# Reshaping a minibinder against a betaproteobacterial acetyltransferase

The surface covered by this 93-residue minibinder was a largely helical face of an acetyltransferase from Betaproteobacteria, where hydrophobic side chains lay among charged and polar ones.

Target sequence: MTHPIAIAQAVRSACVAAALEGYERAQISGLCQEGAWEVAVDAIRMVDLKTVLQAMTENRPARCVHPVPQAPDPDSSTAAVPPPLNRDGF

Starting binder: SEIIKLIIVVIIFIIIFIVDMMLNGADKKGLEEFAKALDNPEFLEKVQSKEGIEAAIKKIEDILNDPEKRKKLSKHLRDLLEEEKEILKEILN

Co-folded model of the target and the binder:
């Protein structure tokens, strides 16, 4: 039995993973910071929402085309930013 | 349809957080910290609550109405945020 919360958690995890992988790939390819963020946002938008919804609605196996990212590098560039759940409720 | 609405709100929240990190000069490490911070039940409560959705709409408005933040966004991202704001308003209604 699939609960809505479990599906939301799966979607959240897929989106975060896609953003991170997209950002890292763009950075390695030499895009500027702004370009890397654009790739990260686009990667989130390319997460296959239809596949998740179709698996729930039509009882069919979902196709997993995009979510096979590379292992993340342990080394990273300079960190410069506060956590997203900082002082505001956002 | 409730599940679909929930999924849409989750995606929108994540995109808003990503854009906010971009505006604050974040890099890969900041994104990694965000990924860890998002793994909590409070996020899931916010995406389901009226207050959380209203806060997301306000966040988008604050970004788009602030000339300093708005100019840092591409037209693509500005258009995306406008669309997301309208979707959230529709879900809230």
């Amino acid at each position: 039995m699939t609960h809505p919360i479990a599906i939301a958690q799966a979607v959240r995890s897929a989106c975060v993973a896609a953003a991170l992988e997209g950002y890292e790939r763009a950075q390695i390819s030499g895009l500027c910071q702004e370009g890397a963020w654009e790739v990260a946002v686009d990667a989130i938008r390319m997460v296959d929402l239809k596949t998740v919804l179709q698996a729930m609605t039509e009882n069919r196996p979902a196709r997993c085309v995009h979510p096979v990212p590379q292992a993340p590098d342990p080394d990273s560039s300079t960190a410069a930013v506060p956590p997203p759940l900082n002082r505001d409720g956002f | 349809s409730e599940i679909i609405k929930l999924i849409i709100v989750v995606i929108i929240f994540i995109i808003i957080f990503i854009v906010d990190m971009m505006l604050n000069g974040a890099d890969k490490k900041g994104l990694e910290e965000f990924a860890k911070a998002l793994d909590n039940p409070e996020f899931l409560e916010k995406v389901q609550s009226k207050e959380g959705i209203e806060a997301a709409i306000k966040k988008i408005e604050d970004i788009l109405n602030d000339p300093e933040k708005r100019k840092k966004l591409s037209k693509h991202l500005r258009d995306l945020l406008e669309e997301e704001k309208e979707i959230l308003k529709e879900i809230l209604n």

Each step altered the working design, the best one so far, and only improvements were carried forward. All structures and binding effects were computed rather than measured, so they may be mistaken.

## Phenylalanine in place of Leu31

Computed binding went down with phenylalanine at position 31, in the binder's second helix. Leucine had touched the target's Leu20, Tyr23 and Trp37; the ring gained Ala19 but lost Tyr23, suggesting a poorer shape for this hydrophobic patch.

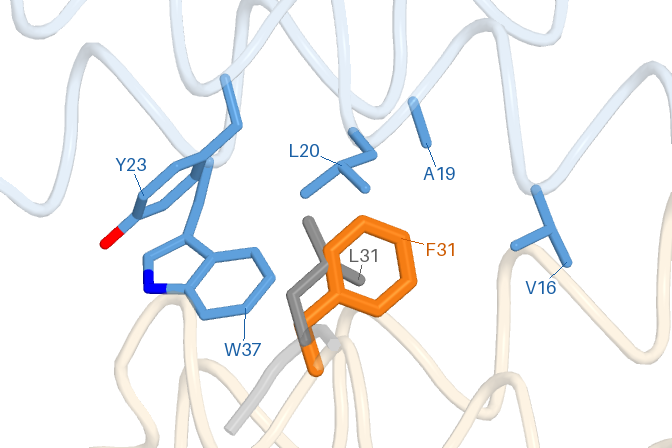
Phenylalanine (orange) in place of Leu31 (gray), with target Ala19, Leu20, Tyr23 and Trp37 in blue. In every panel, a dashed line is a polar contact in that particular model; a bond that most other predictions lack is treated as absent in the text.

## Valine, glycine and isoleucine in place of Phe34, Asp39 and Leu44

Together, these changes lowered computed binding. Gly39 gave up a salt bridge to target Arg12, while the binder's Ile44 traded that arginine for target Ile5 and Ala8. Position 34 had no lasting contact either way. The missing charge pair was a plausible cause, though not isolated here.

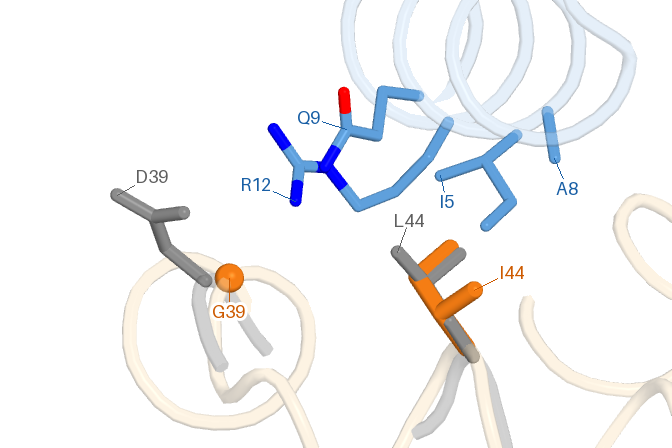
Isoleucine and glycine in place of Leu44 and Asp39, with target Ile5, Ala8, Gln9 and Arg12.

## Valine in place of Ile18

Shortening this first-helix residue to valine left computed binding about level. It still met target Trp37 and Ile44 but no longer reached Val41, a loss that apparently cost little.

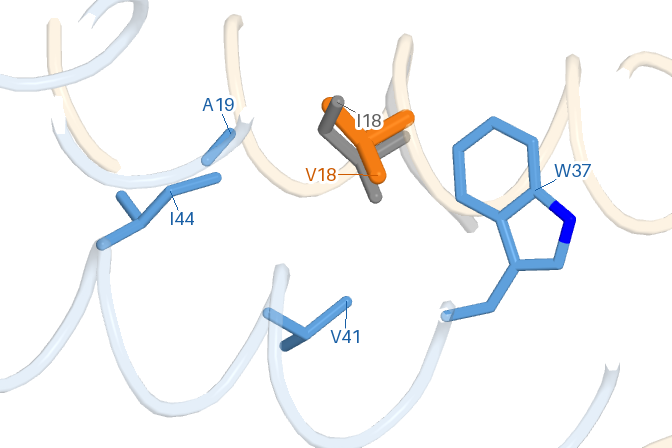
Valine in place of Ile18, with target Trp37, Val41 and Ile44.

## Phenylalanine in place of Asp27

With phenylalanine in the loop after the binder's first helix, computed binding fell sharply. Aspartate had only grazed target Tyr23, Gln33 and Trp37, whereas the ring lay against both aromatics. The binder's Ala26 and Lys28 lost some packing, so the bulk may have disturbed its neighbours.

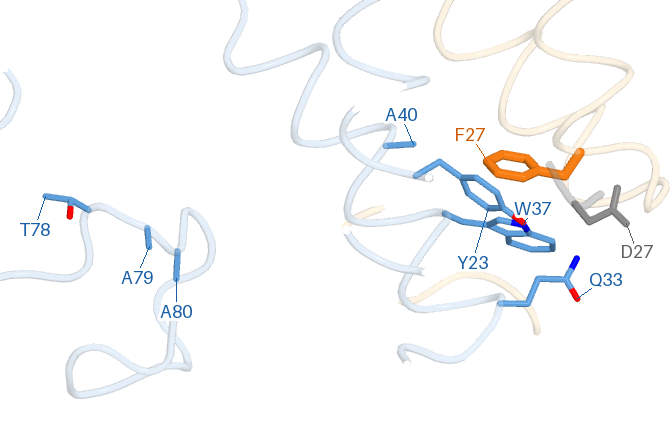
Phenylalanine in place of Asp27, with target Tyr23, Gln33 and Trp37.

## Leucine in place of Ile18

Leucine at position 18 raised computed binding and entered the working design. It kept isoleucine's contacts with target Trp37, Val41 and Ile44 and added Ala40, while the binder's Gly25 gained a backbone hydrogen bond to target Gln33. Leucine is the same size but branches farther from the backbone, which probably fitted this hollow better.

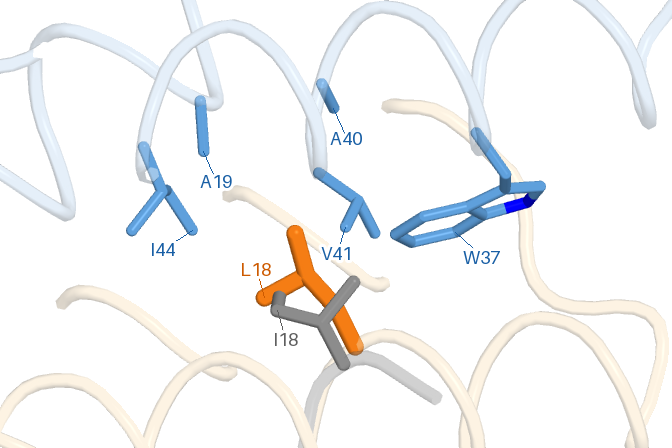
Leucine in place of Ile18, with target Trp37, Ala40, Val41 and Ile44.

## Tyrosines in place of Lys29 and Glu32, tryptophan in place of Glu33

Computed binding dropped steeply with these aromatics in the second helix. The charged originals had made little contact; the tyrosines reached target Pro72 and Pro69, and the tryptophan brushed Pro83. The binder's Gly25 lost its hydrogen bond, but the contacts hardly explained so large a fall.

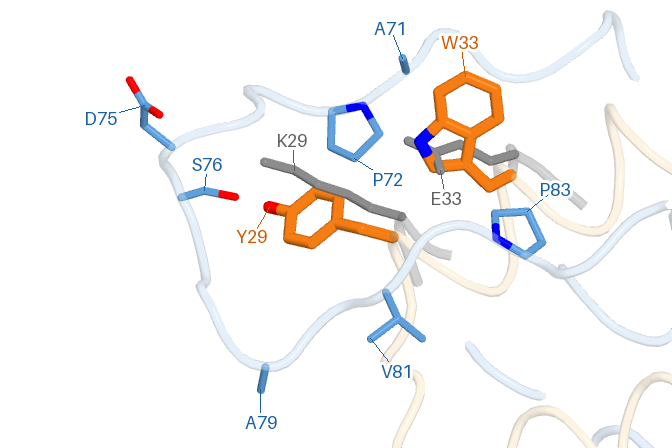
Tyrosine and tryptophan in place of Lys29 and Glu33, with target Pro72, Asp75 and Pro83.

## Serine in place of Asp39

Serine at this binder loop position brought computed binding down. Short and neutral, it only skimmed target Arg12, apparently offering nothing to replace aspartate's salt bridge.

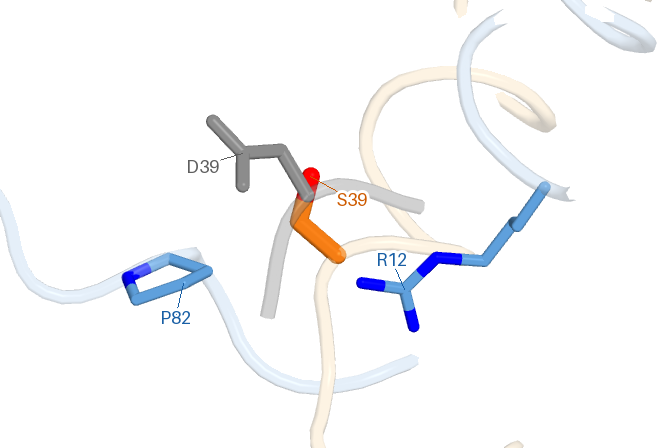
Serine in place of Asp39, with target Arg12 and Pro82.

## Isoleucine in place of Leu44

Computed binding went up when this third-helix isoleucine was tried alone, and it was kept. In the working design, leucine had met only target Gln9; isoleucine also reached Ile5, Ala8 and Arg12. Branching near the backbone seemed to suit this stretch of target helix, and the earlier combined loss probably came from the accompanying changes.

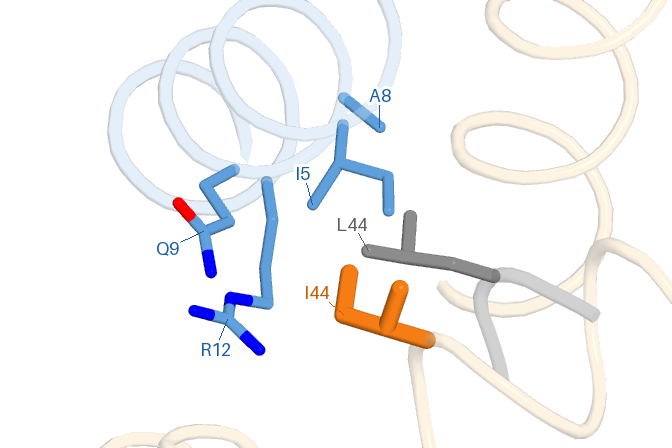
Isoleucine in place of Leu44, with target Ile5, Ala8, Gln9 and Arg12.

## Methionine in place of Asp39

With methionine at position 39, computed binding held steady, so aspartate stayed. The salt bridge disappeared, but the longer side chain lay against target Arg12 and Val16. Nonpolar contact plausibly made up for the charge pair, as serine could not.

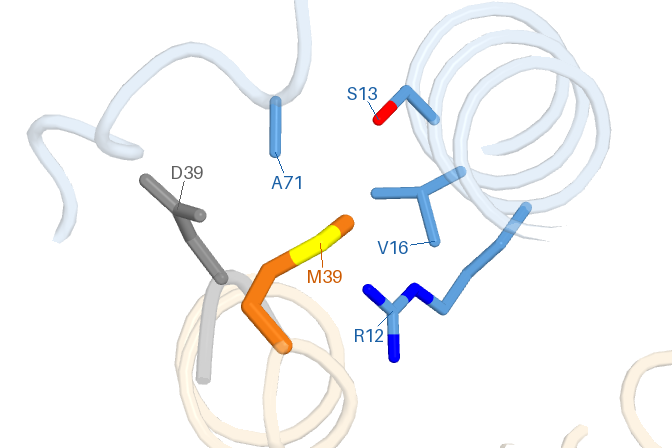
Methionine in place of Asp39, with target Arg12 and Val16.

## Glutamine, serine and methionine in place of Asn24, Ile44 and Lys46

This combination sent computed binding far down. Ser44 retained only a trace of isoleucine's contacts, at target Ile5 and Gln9. Position 24 stayed off the interface, and position 46 lost a glancing touch on target Leu85. Removing isoleucine was the likeliest cause, although the changes were not separated.

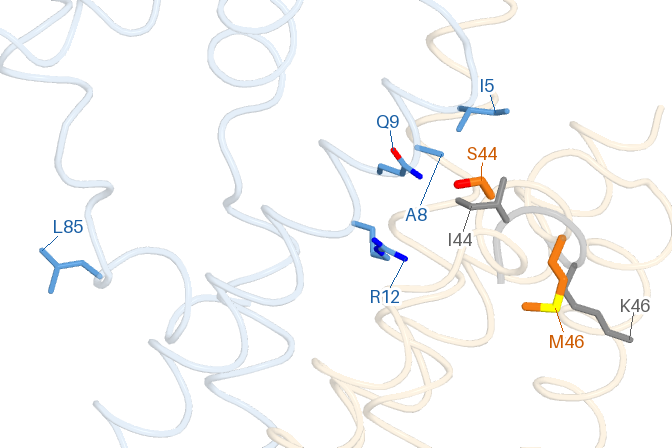
Serine and methionine in place of binder Ile44 and Lys46, with target Ile5, Gln9 and Leu85.

## Tyrosine in place of Asp27

A large drop in computed binding followed tyrosine at position 27. The ring pressed against target Gln33 and Trp37, which aspartate had merely skirted, but the binder shifted and its Leu18 lost target Ile44. As with phenylalanine, the loop seemed unable to house a ring without sacrificing other packing.

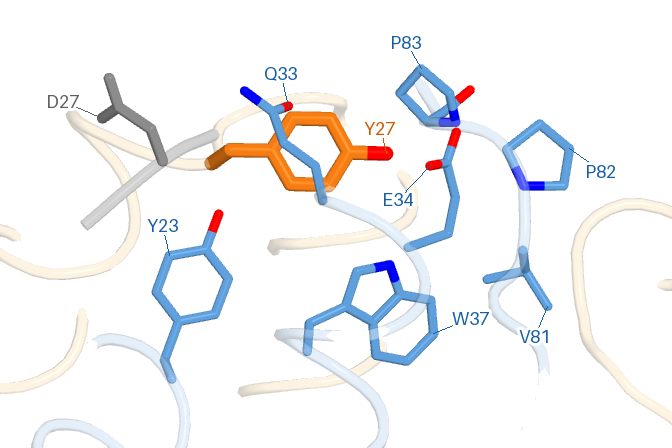
Tyrosine in place of Asp27, with target Tyr23, Gln33 and Trp37.

## Tyrosine in place of Met22

Computed binding declined with tyrosine near the end of the first helix. It kept methionine's contact with target Trp37 and added Glu34, but the binder's Gly25 lost its hydrogen bond to target Gln33. The rigid ring may have nudged the adjoining loop.

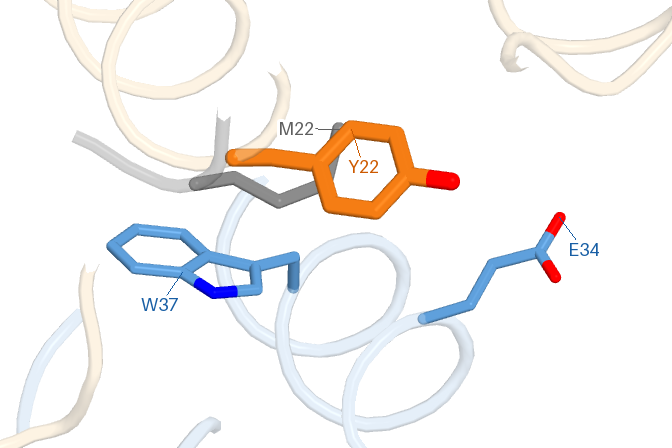
Tyrosine in place of Met22, with target Glu34 and Trp37.

## Valine, proline and isoleucine in place of Ile7, Glu33 and Lys59

These changes cut computed binding heavily. The binder's Val7 held target Val11 and Leu49 but lost target Ile7, while Ile59 met target Phe90 as lysine had. Pro33 lost a faint touch on target Val81 and, lacking a backbone NH, may have distorted the second helix; the preceding loop lost its hydrogen bonds to target Gln33. No single change could be blamed.

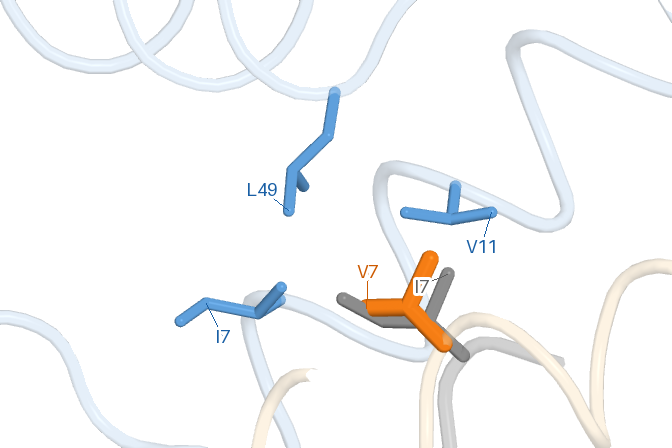
Valine in place of binder Ile7, with target Ile7, Val11 and Leu49.

## Glycine, valine and lysine in place of Phe17, Leu31 and Ala55

Computed binding went down a long way in this step. Gly17 lost the ring's contact with target Phe90, Lys55 lost alanine's slight touch there, and Val31 fell short of target Ala19. The binder also moved, and its Leu18 left target Ala40 and Val41. Reduced hydrophobic bulk and a helix-loosening glycine could both have contributed.

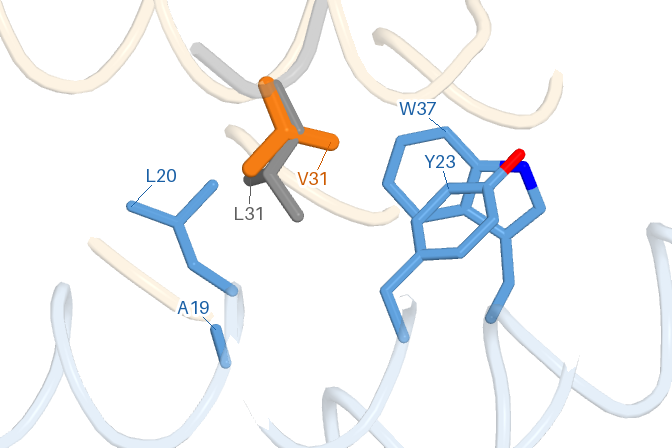
Valine in place of Leu31, with target Ala19, Leu20, Tyr23 and Trp37.

## Phenylalanine in place of Met22

Phenylalanine at position 22 lowered computed binding. Like tyrosine, it added target Glu34 to the Trp37 contact, while the binder's Gly25 lost its hydrogen bond. The repetition pointed to the ring itself, rather than tyrosine's hydroxyl, as the difficulty.

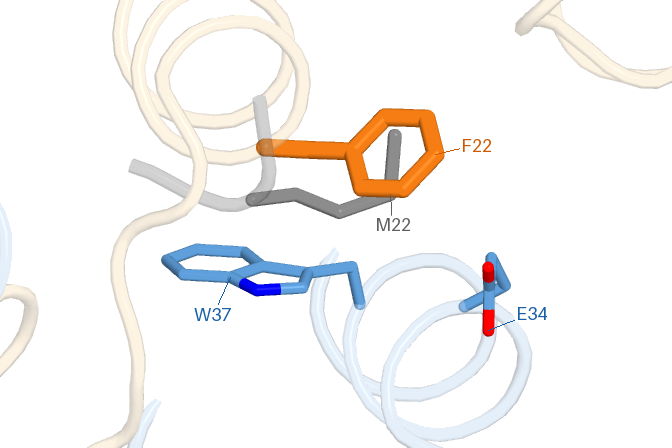
Phenylalanine in place of Met22, with target Glu34 and Trp37.

## Arginine, glutamine and glycine in place of Met21, Leu31 and Ala37

With these changes, computed binding plunged. Arg21 lost methionine's contact with target Trp37, Gln31 kept only target Leu20 from leucine's patch, and Gly37 no longer brushed target Val81. The binder settled differently, probably because polar side chains suited this hydrophobic surface poorly, though the glycine may also have weakened its helix.

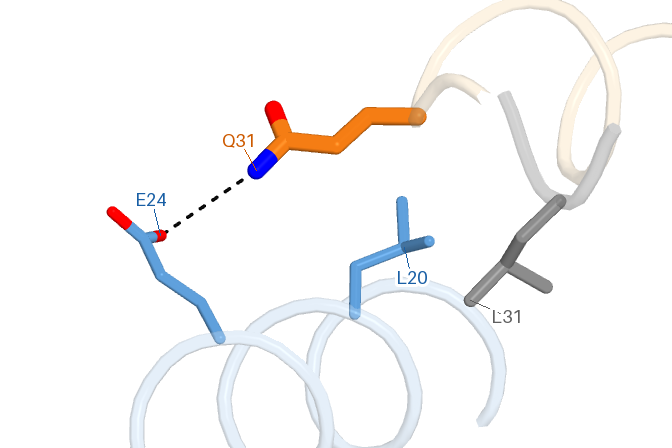
Glutamine in place of Leu31, with target Leu20 and Glu24 and the old binder laid onto the new pose.

## Glycine in place of Asp27, isoleucines in place of Leu38 and Leu80

Computed binding rose, and all three changes joined the working design. Ile38, in the second helix, preserved leucine's packing and backbone hydrogen bond with target Arg12 and added Val16. Gly27 remained at the fringe of the interface, and Ile80, in the sixth helix, still rested on target Arg45. The added packing or a more pliable loop might have helped, but neither was tested alone.

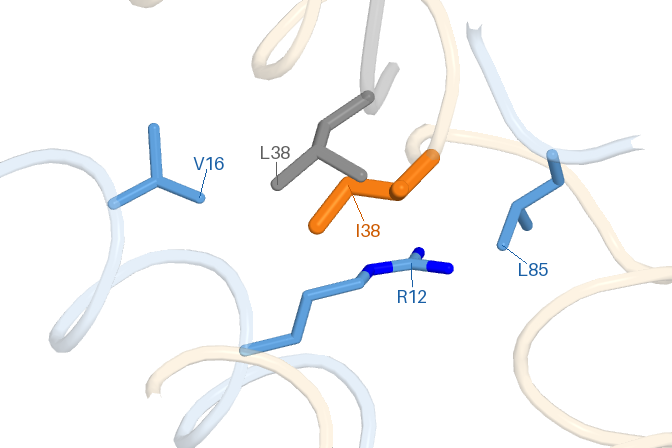
Isoleucine in place of Leu38, with target Arg12, Val16 and Leu85.

## Tyrosine in place of Phe17

Adding a hydroxyl to this first-helix ring made no real difference to computed binding, and phenylalanine stayed. Tyrosine kept target Phe90 but lost Leu85, perhaps offset by new packing and a hydrogen bond from the binder's Lys46 to target Phe90.

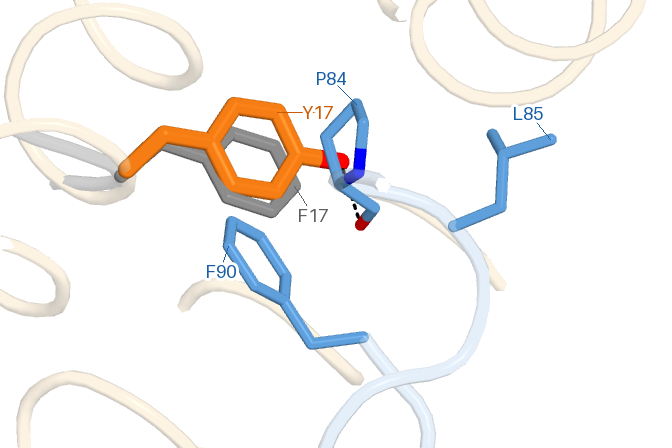
Tyrosine in place of Phe17, with target Pro84, Leu85 and Phe90.

## Asparagine in place of His76

Computed binding was essentially unchanged by asparagine in the sixth helix, so histidine remained. Both residues hydrogen-bonded to target Asp42, and asparagine replaced packing against target Glu38 with a hydrogen bond, apparently an even exchange.

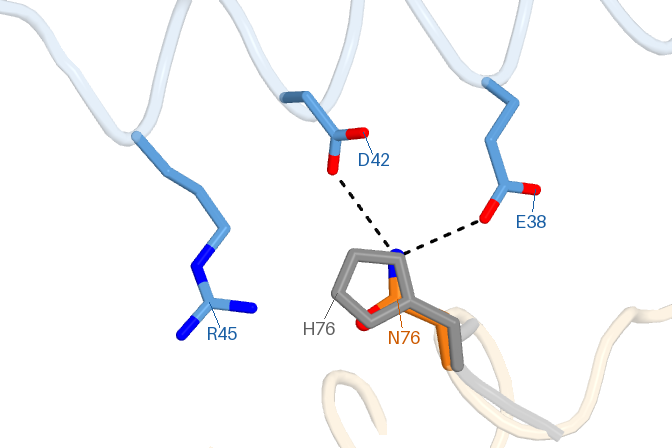
Asparagine in place of His76, with target Glu38, Asp42 and Arg45.

## The final design and what the target wants

The best design carried leucine in place of Ile18, glycine in place of Asp27, and isoleucines in place of Leu38, Leu44 and Leu80. Its computed binding was far above that of the start, and its interface was confidently predicted.

Final binder: SEIIKLIIVVIIFIIIFLVDMMLNGAGKKGLEEFAKAIDNPEFIEKVQSKEGIEAAIKKIEDILNDPEKRKKLSKHLRDILEEEKEILKEILN

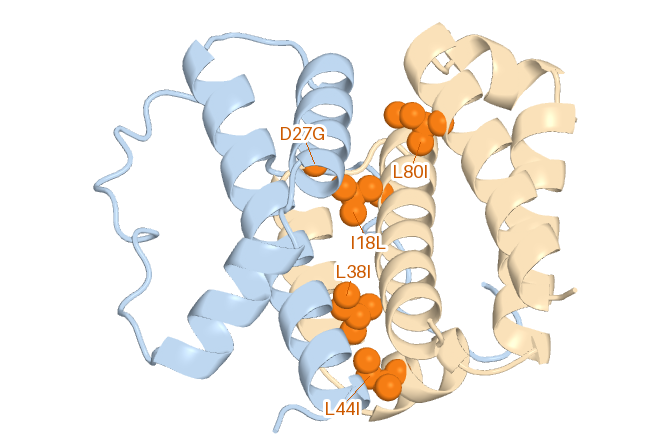
The final complex, with the target pale blue, the binder pale orange and the changed side chains as orange spheres.

The predictions favored closely fitted aliphatic side chains on the binder. The clearest cases were leucine at 18, against target Trp37, Ala40, Val41 and Ile44, and isoleucine at 44, against target Ile5, Ala8, Gln9 and Arg12. Around target Trp37, they preferred leucine at binder position 31 and flexible methionine at 22. The binder's Gly27, Ile38 and Ile80 were favored only as a set.

Target Arg12 was best served by a salt bridge or a long nonpolar side chain from binder position 39. Either phenylalanine or tyrosine at 17 covered target Phe90, and either histidine or asparagine at 76 suited the target's acidic Glu38 and Asp42. The predictions argued against aromatic rings at binder positions 22, 27 and 31 and serine at 39, and, from combined changes only, against polar residues at 21, 31 and 44 or proline and glycine within helices. Extra bulk often added a local contact while computed binding went down, so shape appeared to matter more than size.